The target is a dissimilatory sulphite reductase D domain-containing protein from Desulfobacterales.

Target sequence: MNEIQNKILSVMNDSSLKGKKRLSPIDLGKKLDLAQRELRYEVKSLINQQKLAYWHSGSGTYLMLIKDYNSLNKIEESNG

Starting nanobody, numbered sequentially along the chain: QVQLVESGGGLVQAGASLRLSCAASGSFTDGWMDAMGWYRQAPGKQRELVAAIFVDGYFTNYADSVKGRFTISRDRAKNMVYLQMNSLKPEDTAVYYCNFTDVDDDETTRSWGQGTQVTVSS

Structure prediction before any mutation:
């Protein structure tokens, strides 16, 4: 992973530890002082590396750590 | 720019299944977090997300109330999105809307269909 990708994962992990597991790409770009085009390129790489996931809600579209995304999906199986 | 047409709604008994379809057409922007999904709105309630599917990562997510019963899928070649609804309950009664959400640089764009009614009788 390159330096920008490490910074992205660091921000995502810090946010997740504080209880905010979903970040918008706009908020993430502001935190990293990155233009959305630069962020897009690096995030797509991290998606392909299975480090990040996408999440859609009524309020918008978000990024998550893949471990947080997987945790939400696993809870569903026991209640089926 | 994106046009969405829903179909497949109707009146069914509790426990039955329905399959909703959404045909997408028009001019698509090359976004990076494009999602298609289904929302529903019952009388007197806010529109809520039911299910979403992403193009790039094939990620899906569902409302808790439909997990295990509903399945979203996509046919990229036909620009179609489907919602398979199994084990329907009266509380699933709502107008179901197809949605396309495109995140491009500094903007989020949403497109909506006109909706299809689903009514589940006990």
């Amino acid at each position: 992973m390159n330096e920008i990708q490490n910074k992205i994962l660091s921000v995502m992990n810090d946010s997740s530890l504080k209880g905010k597991k979903r970040l918008s790409p706009i908020d993430l770009g502001k935190k990293l002082d990155l233009a959305q085009r630069e962020l897009r390129y690096e995030v797509k790489s991290l998606i392909n590396q299975q480090k990040l996931a996408y999440w859609h809600s009524g309020s918008g579209t978000y990024l998550m750590l893949i471990k947080d995304y997987n945790s939400l999906n696993k809870i569903e199986e026991s209640n089926g | 720019q994106v046009q969405l047409v829903e179909s497949g709604g109707g009146l069914v008994q509790a426990g039955a299944s329905l399959r909703l379809s959404c045909a997408a057409s028009g001019s698509f922007t090359d976004g990076w977090m494009d999602a298609m999904g289904w929302y529903r709105q019952a009388p007197g309630k806010q529109r809520e997300l039911v299910a979403a599917i992403f193009v790039d990562g094939y990620f899906t997510n569902y409302a808790d109330s439909v997990k295990g019963r509903f399945t979203i899928s996509r046919d990229r070649a036909k620009n179609m999105v489907y919602l398979q609804m199994n084990s329907l309950k009266p509380e699933d009664t709502a107008v179901y809307y197809c949605n396309f959400t495109d995140v491009d640089d500094d903007e989020t764009t949403r497109s909506w269909g006109q909706g299809t009614q689903v009514t589940v009788s006990s």

All structures and binding effects described here come from computation, and none has been measured.

## Trial 1: N61F, D104K

Swapping N61F and D104K into the starting nanobody is predicted to weaken binding. In CDR2, N61 rests on target W55 and hydrogen-bonds to the backbone of target H56, a bond phenylalanine's side chain cannot make. In CDR3, lysine reverses the charge that pairs with target R40. The variant has no reliable modelled pose, and either swap could be responsible.

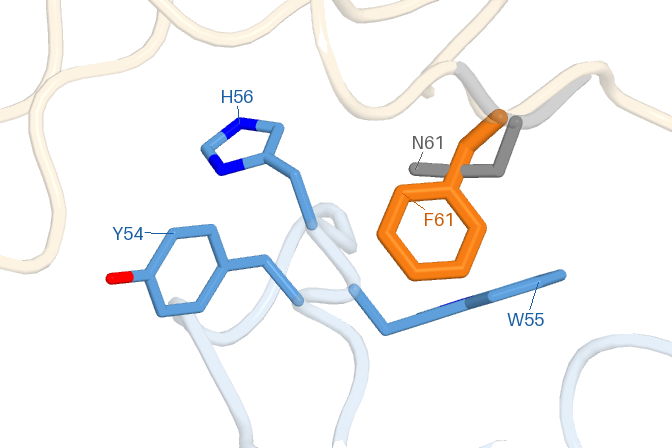
N61F, overlaid on the earlier pose near target Y54, W55 and H56, with the old side chain gray, the new orange and target residues blue. Throughout, dashed lines are the polar contacts of just the one model drawn; the description keeps to bonds found in a majority of the models.

## Trial 2: F54W, D104I

F54W with D104I is also a predicted loss. Binder F54, in CDR2, sits against the target's strand residues Y54, W55, H56 and T61, where tryptophan may be too bulky. Isoleucine cannot keep the salt bridge to target R40. With the pose uncertain, both explanations are inferences.

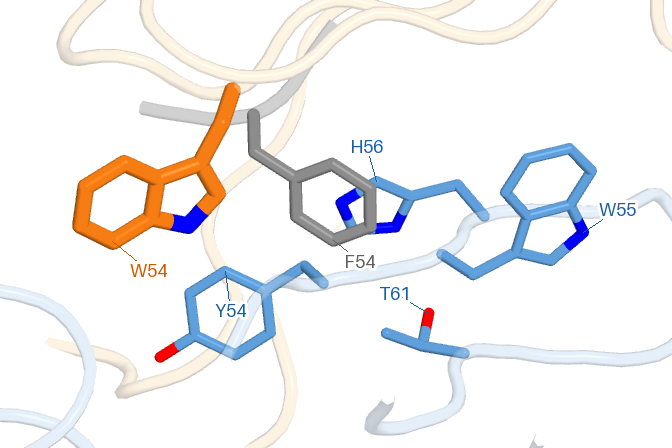
F54W beside target Y54, W55, H56 and T61.

## Trial 3: F54Y, N61P, D105I

Together, F54Y, N61P and D105I are computed to be unfavorable. Tyrosine adds a hydroxyl to a well-packed ring, while proline removes N61's hydrogen-bonding side chain and constrains CDR2. Binder D105 only grazes target Q36 and R37. No dependable pose emerges to separate these effects.

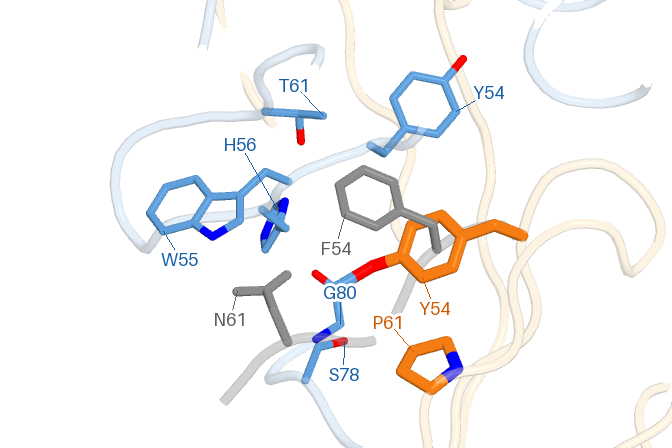
F54Y and N61P with target Y54, W55, H56 and T61.

## Trial 4: D56E, N99A

The D56E and N99A variant is predicted to bind worse. In the starting design, still the incumbent, CDR2's D56 leans on target Y54 and CDR3's N99 brushes target H56. Both swaps look mild, yet the variant cannot be placed with confidence, and the old contacts do not explain why.

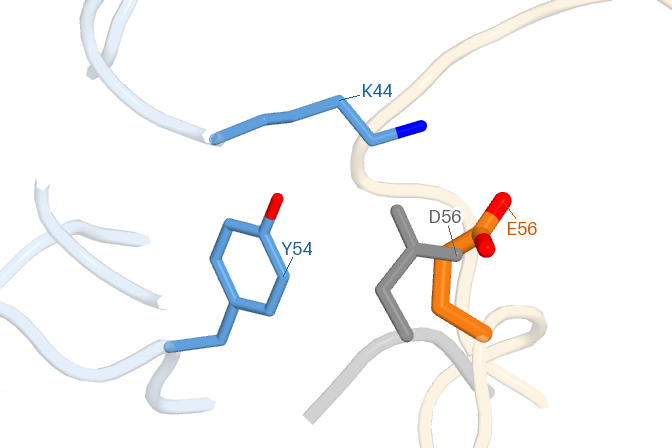
D56E near target K44 and Y54.

## Trial 5: V55L, D56E

Pairing D56E with V55L gives a predicted gain, and both swaps enter the incumbent. The longer glutamate still lies against target Y54, binder residue 55 makes no lasting contact before or after, and binder D30 loses its backbone hydrogen bond to target R40. These contacts do not account for the gain. Since D56E also appears in trial 4, its partner swap evidently matters.

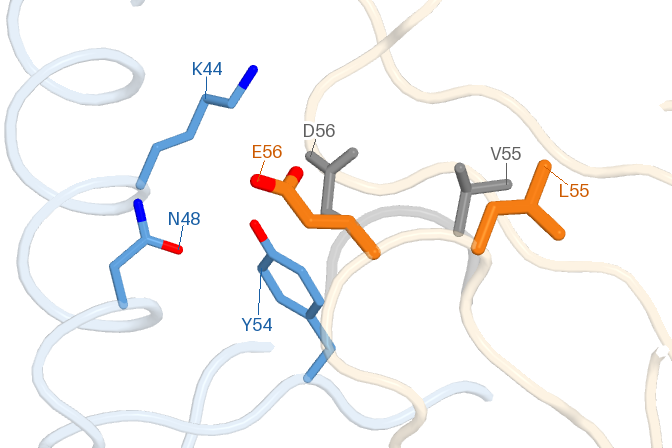
D56E and V55L near target K44, N48 and Y54.

## Trial 6: F54P, D105L

F54P plus D105L is predicted to bind far worse. Proline removes the ring that covers the target's strand surface, and leucine removes a salt bridge that binder D105 makes with target R40 in this incumbent. Either could matter, and the resulting pose is unresolved.

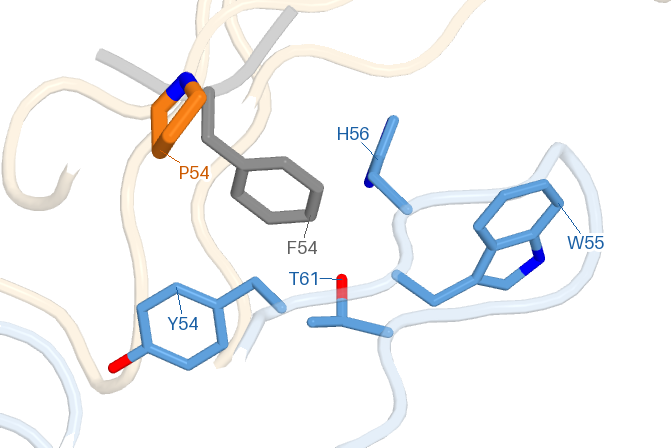
F54P against target Y54, W55, H56 and T61.

## Trial 7: F59Y, T60M

The CDR2 swaps F59Y and T60M bring a large predicted loss. Binder F59 nestles among target I47, A53, Y54 and Y69, a largely nonpolar patch that may not accommodate a hydroxyl. T60 hydrogen-bonds through its backbone to target Y69 and N73, so methionine could disturb those bonds only indirectly. No trustworthy pose is available to check either idea.

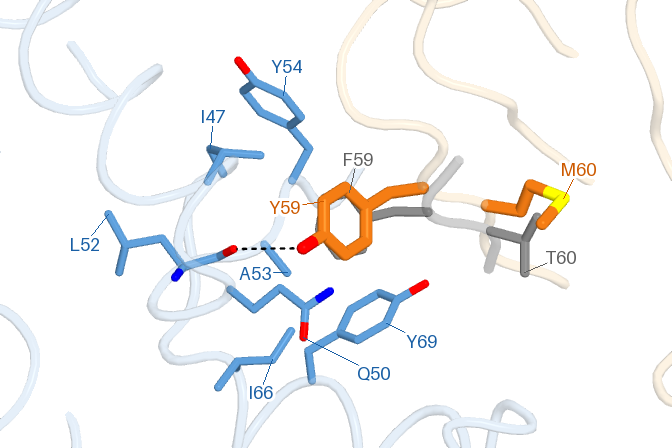
F59Y and T60M among target I47, A53, Y54, I66 and Y69.

## Trial 8: V103I, D104S

V103I with D104S leaves predicted binding about the same, so the incumbent stays. In CDR3, residue 103 trades contact with target T61 for target P25 and Q36. Serine gives up the salt bridge to target R40, and binder A35 loses touch with target H56. The new packing may offset these losses, or the bridge may simply contribute little.

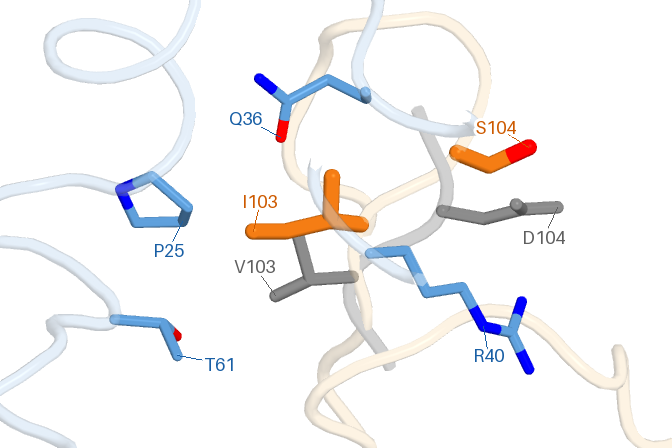
V103I and D104S with target P25, Q36, R40 and T61.

## Trial 9: D30F, V103I

Combining D30F with V103I is computed to be strongly unfavorable, and leaves the pose in doubt. Binder V103 touches target T61, whereas D30, in CDR1, has no persistent contact. Because V103I is tolerated in trial 8, suspicion falls on the bulky phenylalanine, although the contacts offer no mechanism.

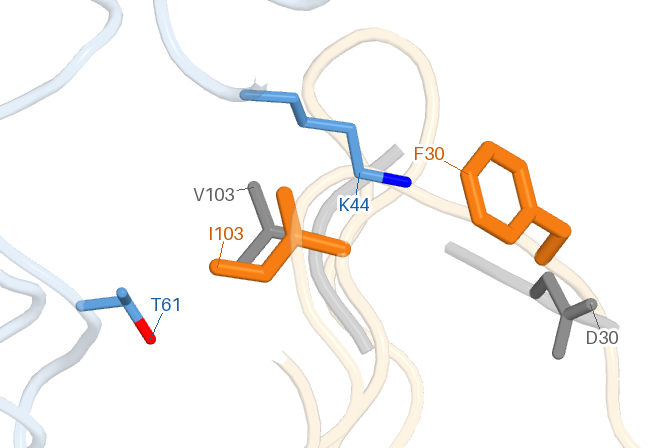
V103I and D30F near target K44 and T61.

## Trial 10: W32K, M33H

W32K and M33H are predicted to weaken binding greatly. In CDR1, W32 packs against target P25, L39, R40 and V43, while M33 reaches target P25, Y54, T61, Y62 and L63. No credible pose is found. Charged or polar replacements probably suit this hydrophobic surface poorly, especially a lysine beside target R40.

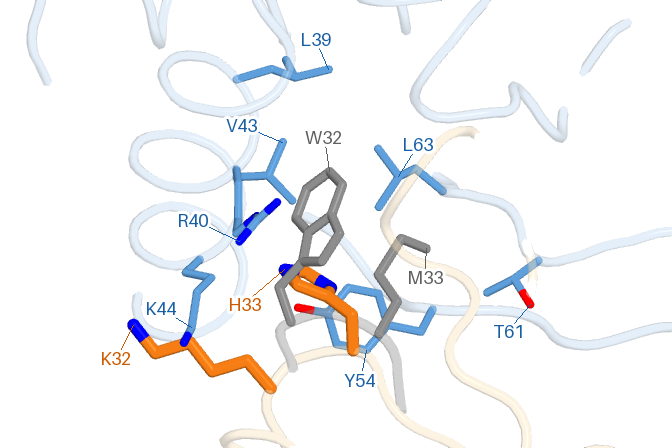
W32K and M33H, overlaid on the earlier pose, with target L39, R40, V43, Y54, T61 and L63.

## Trial 11: A35T, F54L, D104T

A large predicted loss follows A35T, F54L and D104T. Threonine puts a polar group where CDR1's A35 meets target H56, leucine replaces F54's flat ring, and D104T drops the charge facing target R40. Trial 8 suggests that this charge is dispensable, pointing toward the other swaps, but the pose is too uncertain to say more.

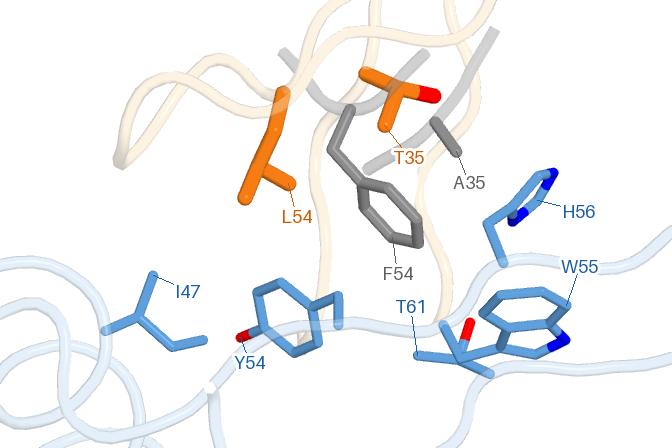
F54L and A35T beside target Y54, W55, H56 and T61.

## Trial 12: T109Y, R110E

With T109Y and R110E in CDR3, the nanobody is predicted to bind much worse and has no settled pose. Binder T109 has no regular partner on the target, but R110 hydrogen-bonds to the backbone of target G58. Glutamate cannot donate such a bond, a plausible cause of the loss.

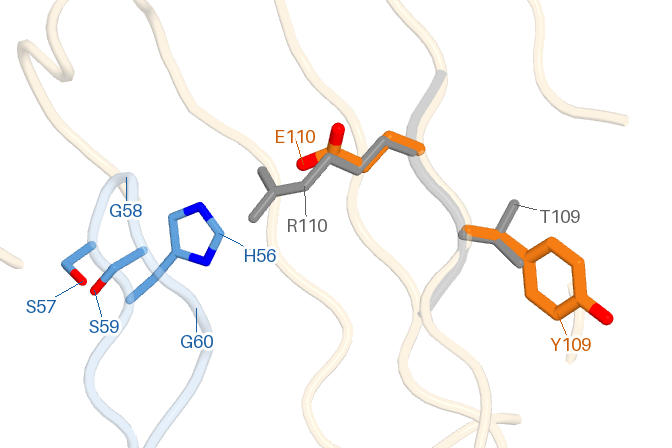
R110E and T109Y near target H56 through G60.

## Trial 13: A35V, Y58G

A35V with Y58G is predicted to strengthen binding, and both are carried forward. Valine keeps the contact with target H56 and may fill that space better than alanine, without threonine's polarity. Binder residue 58 makes no stable contact either way, though glycine could relax CDR2. Binder D30 regains its backbone bond to target R40, while framework Y39 loses its packing against target G58. Neither swap can be credited alone.

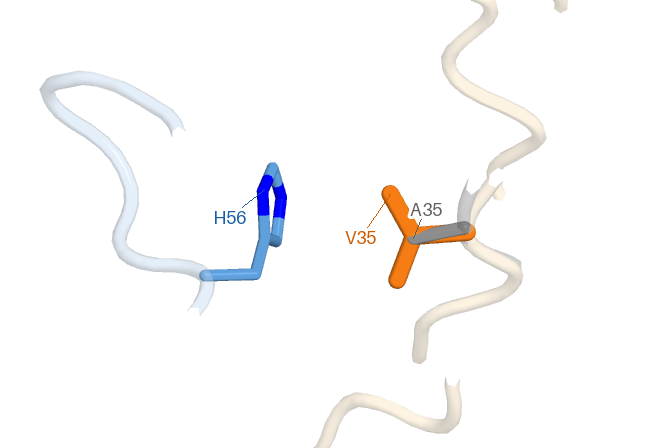
A35V next to target H56.

## Trial 14: D102V, V103L

The CDR3 pair D102V and V103L is computed to be favorable and joins the incumbent. Where binder V103 only skims target T61, leucine rests on target P25, a suitable nonpolar partner that may explain the gain. Binder residue 102 has no sustained contact in either form. The salt bridge from binder D104 to target R40 disappears, again suggesting it is optional.

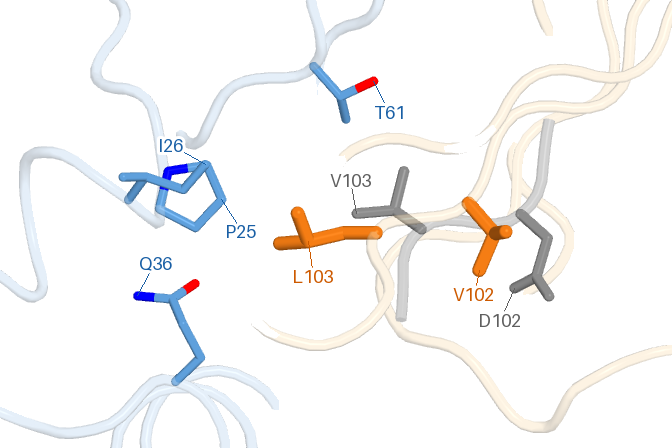
V103L and D102V with target P25, I26, Q36 and T61.

## Trial 15: F54S, E56I

F54S and E56I produce a large predicted loss. Serine keeps only target Y54 from the broad surface F54 covers. In this incumbent, binder E56 forms a salt bridge with target K44 and a hydrogen bond with target Y54, whereas isoleucine merely touches the lysine. Binder D30 and G31 also lose their bonds to target R40. New packing by binder W32 and L49 apparently cannot compensate.

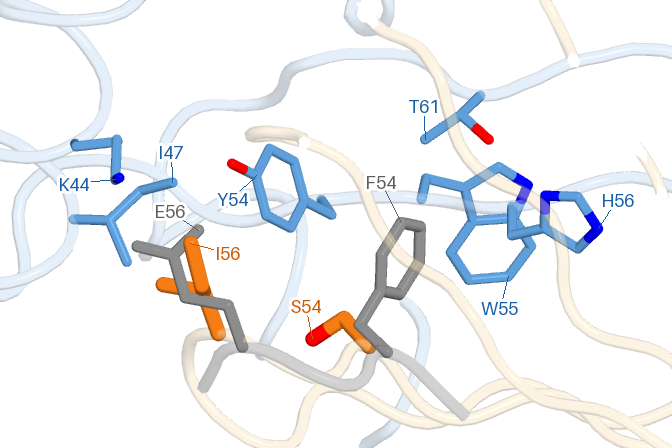
E56I and F54S with target K44, Y54, W55, H56 and T61.

## Trial 16: D30T, F54K

The variant carrying D30T and F54K is predicted to bind far worse. Threonine cannot maintain the salt bridge that binder D30 now makes with target R40, and lysine puts a flexible, charged chain against the target's aromatic strand. Both are plausible costs, but the modelled pose is unreliable.

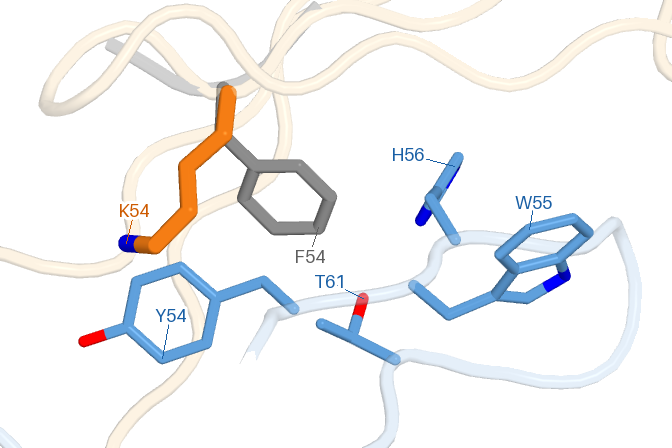
F54K, overlaid on the earlier pose, by target Y54, W55, H56 and T61.

## Trial 17: G31S, F54N

G31S alongside F54N is computed to be highly unfavorable, again without a convincing pose. In CDR1, G31 bonds to target R40 through its backbone, whose shape may depend on glycine. Asparagine is smaller and more polar than F54, and probably covers the target strand poorly.

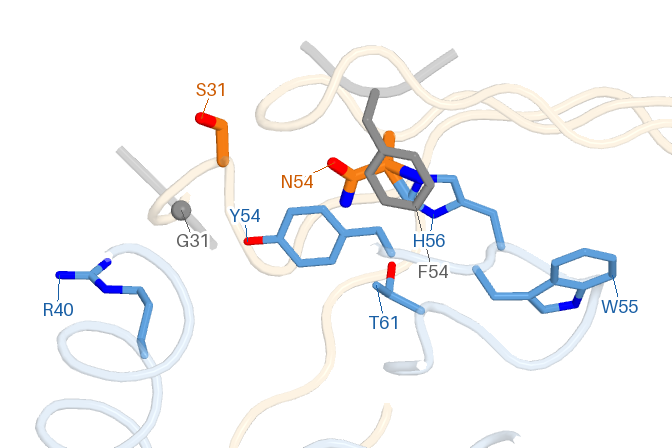
F54N and G31S with target R40, Y54, W55, H56 and T61.

## Trial 18: D34P, D104R, T109Y

D34P, D104R and T109Y together are predicted to bind better, forming the new incumbent. None of these binder positions holds a steady target contact before or after, and binder D30 loses its salt bridge to target R40, so contacts leave the gain unexplained. Proline might stiffen CDR1 in a useful shape. The tolerance of T109Y here makes R110E the likelier culprit in trial 12.

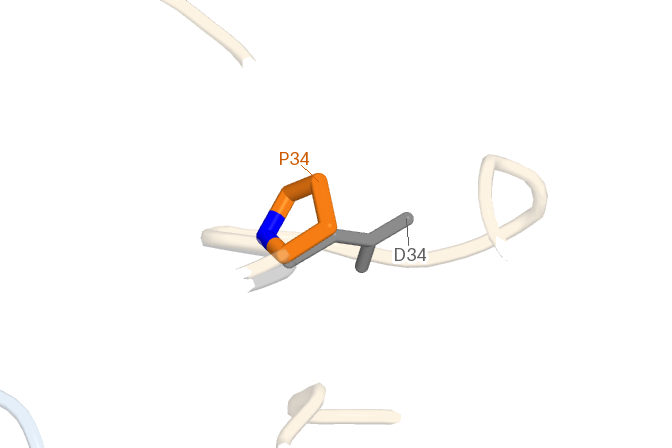
D34P, with no target residue close enough to be drawn.

## Trial 19: F54P, L103N, R110F

F54P, L103N and R110F are predicted to weaken binding sharply. Proline retains only target Y54, asparagine just grazes target P25 and T61, and phenylalanine loses the hydrogen bond to target G58. The pose shifts: binder P34 and V35 now reach target Y54, but binder W32 loses its hydrogen bond there and binder F59 leaves target I47. Several anchors go at once, so the blame cannot be divided.

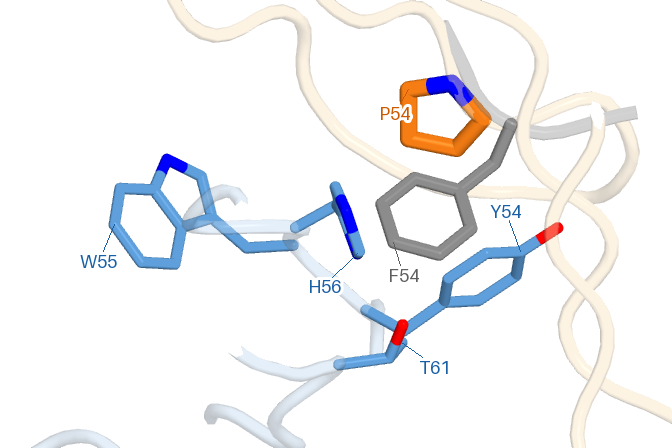
F54P beside target Y54, W55, H56 and T61.

## What the target wants

The best design comes from trial 18 and carries D34P, A35V, V55L, D56E, Y58G, D102V, V103L, D104R and T109Y. It is predicted to bind far better than the start, with a confidently modelled interface.

Final sequence: QVQLVESGGGLVQAGASLRLSCAASGSFTDGWMPVMGWYRQAPGKQRELVAAIFLEGGFTNYADSVKGRFTISRDRAKNMVYLQMNSLKPEDTAVYYCNFTVLRDDETYRSWGQGTQVTVSS

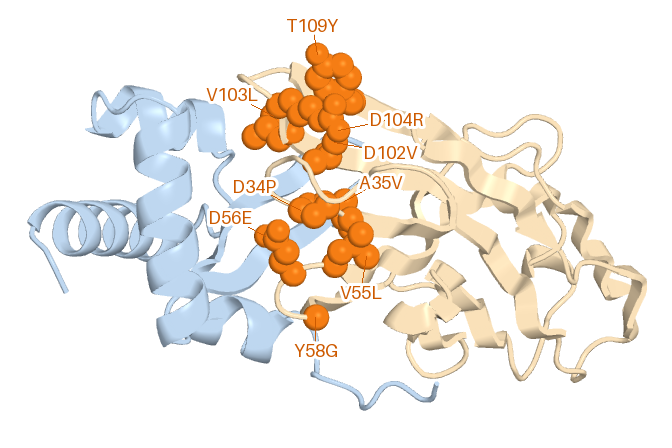
The final complex, with the target pale blue, the binder pale orange and changed side chains as orange spheres.

The predictions favor a hydrophobic center. Binder W32 and M33 cover the surface around target P25, V43 and L63, with L103 adding an aliphatic contact to target P25. Binder F54 lies across target Y54 through H56, and F59 fills the patch by target I47 and Y69. Target H56 suits small nonpolar neighbors, binder V35 and A52, along with a hydrogen bond from binder Y39.

Around this center, the predictions favor specific polar partners: binder E56 for target K44, N61 and R110 for the backbone of target H56 and G58, and the backbones of binder G31 and T60 for target R40 and Y69. A salt bridge to target R40 appears optional.

The predictions argue against polar replacements at binder 32 and 33, disturbing F59 and T60, and removing the hydrogen-bond donors at 61 and 110. Above all, they favor keeping binder F54: every variant that replaces it is predicted to bind worse, although each also carries other swaps.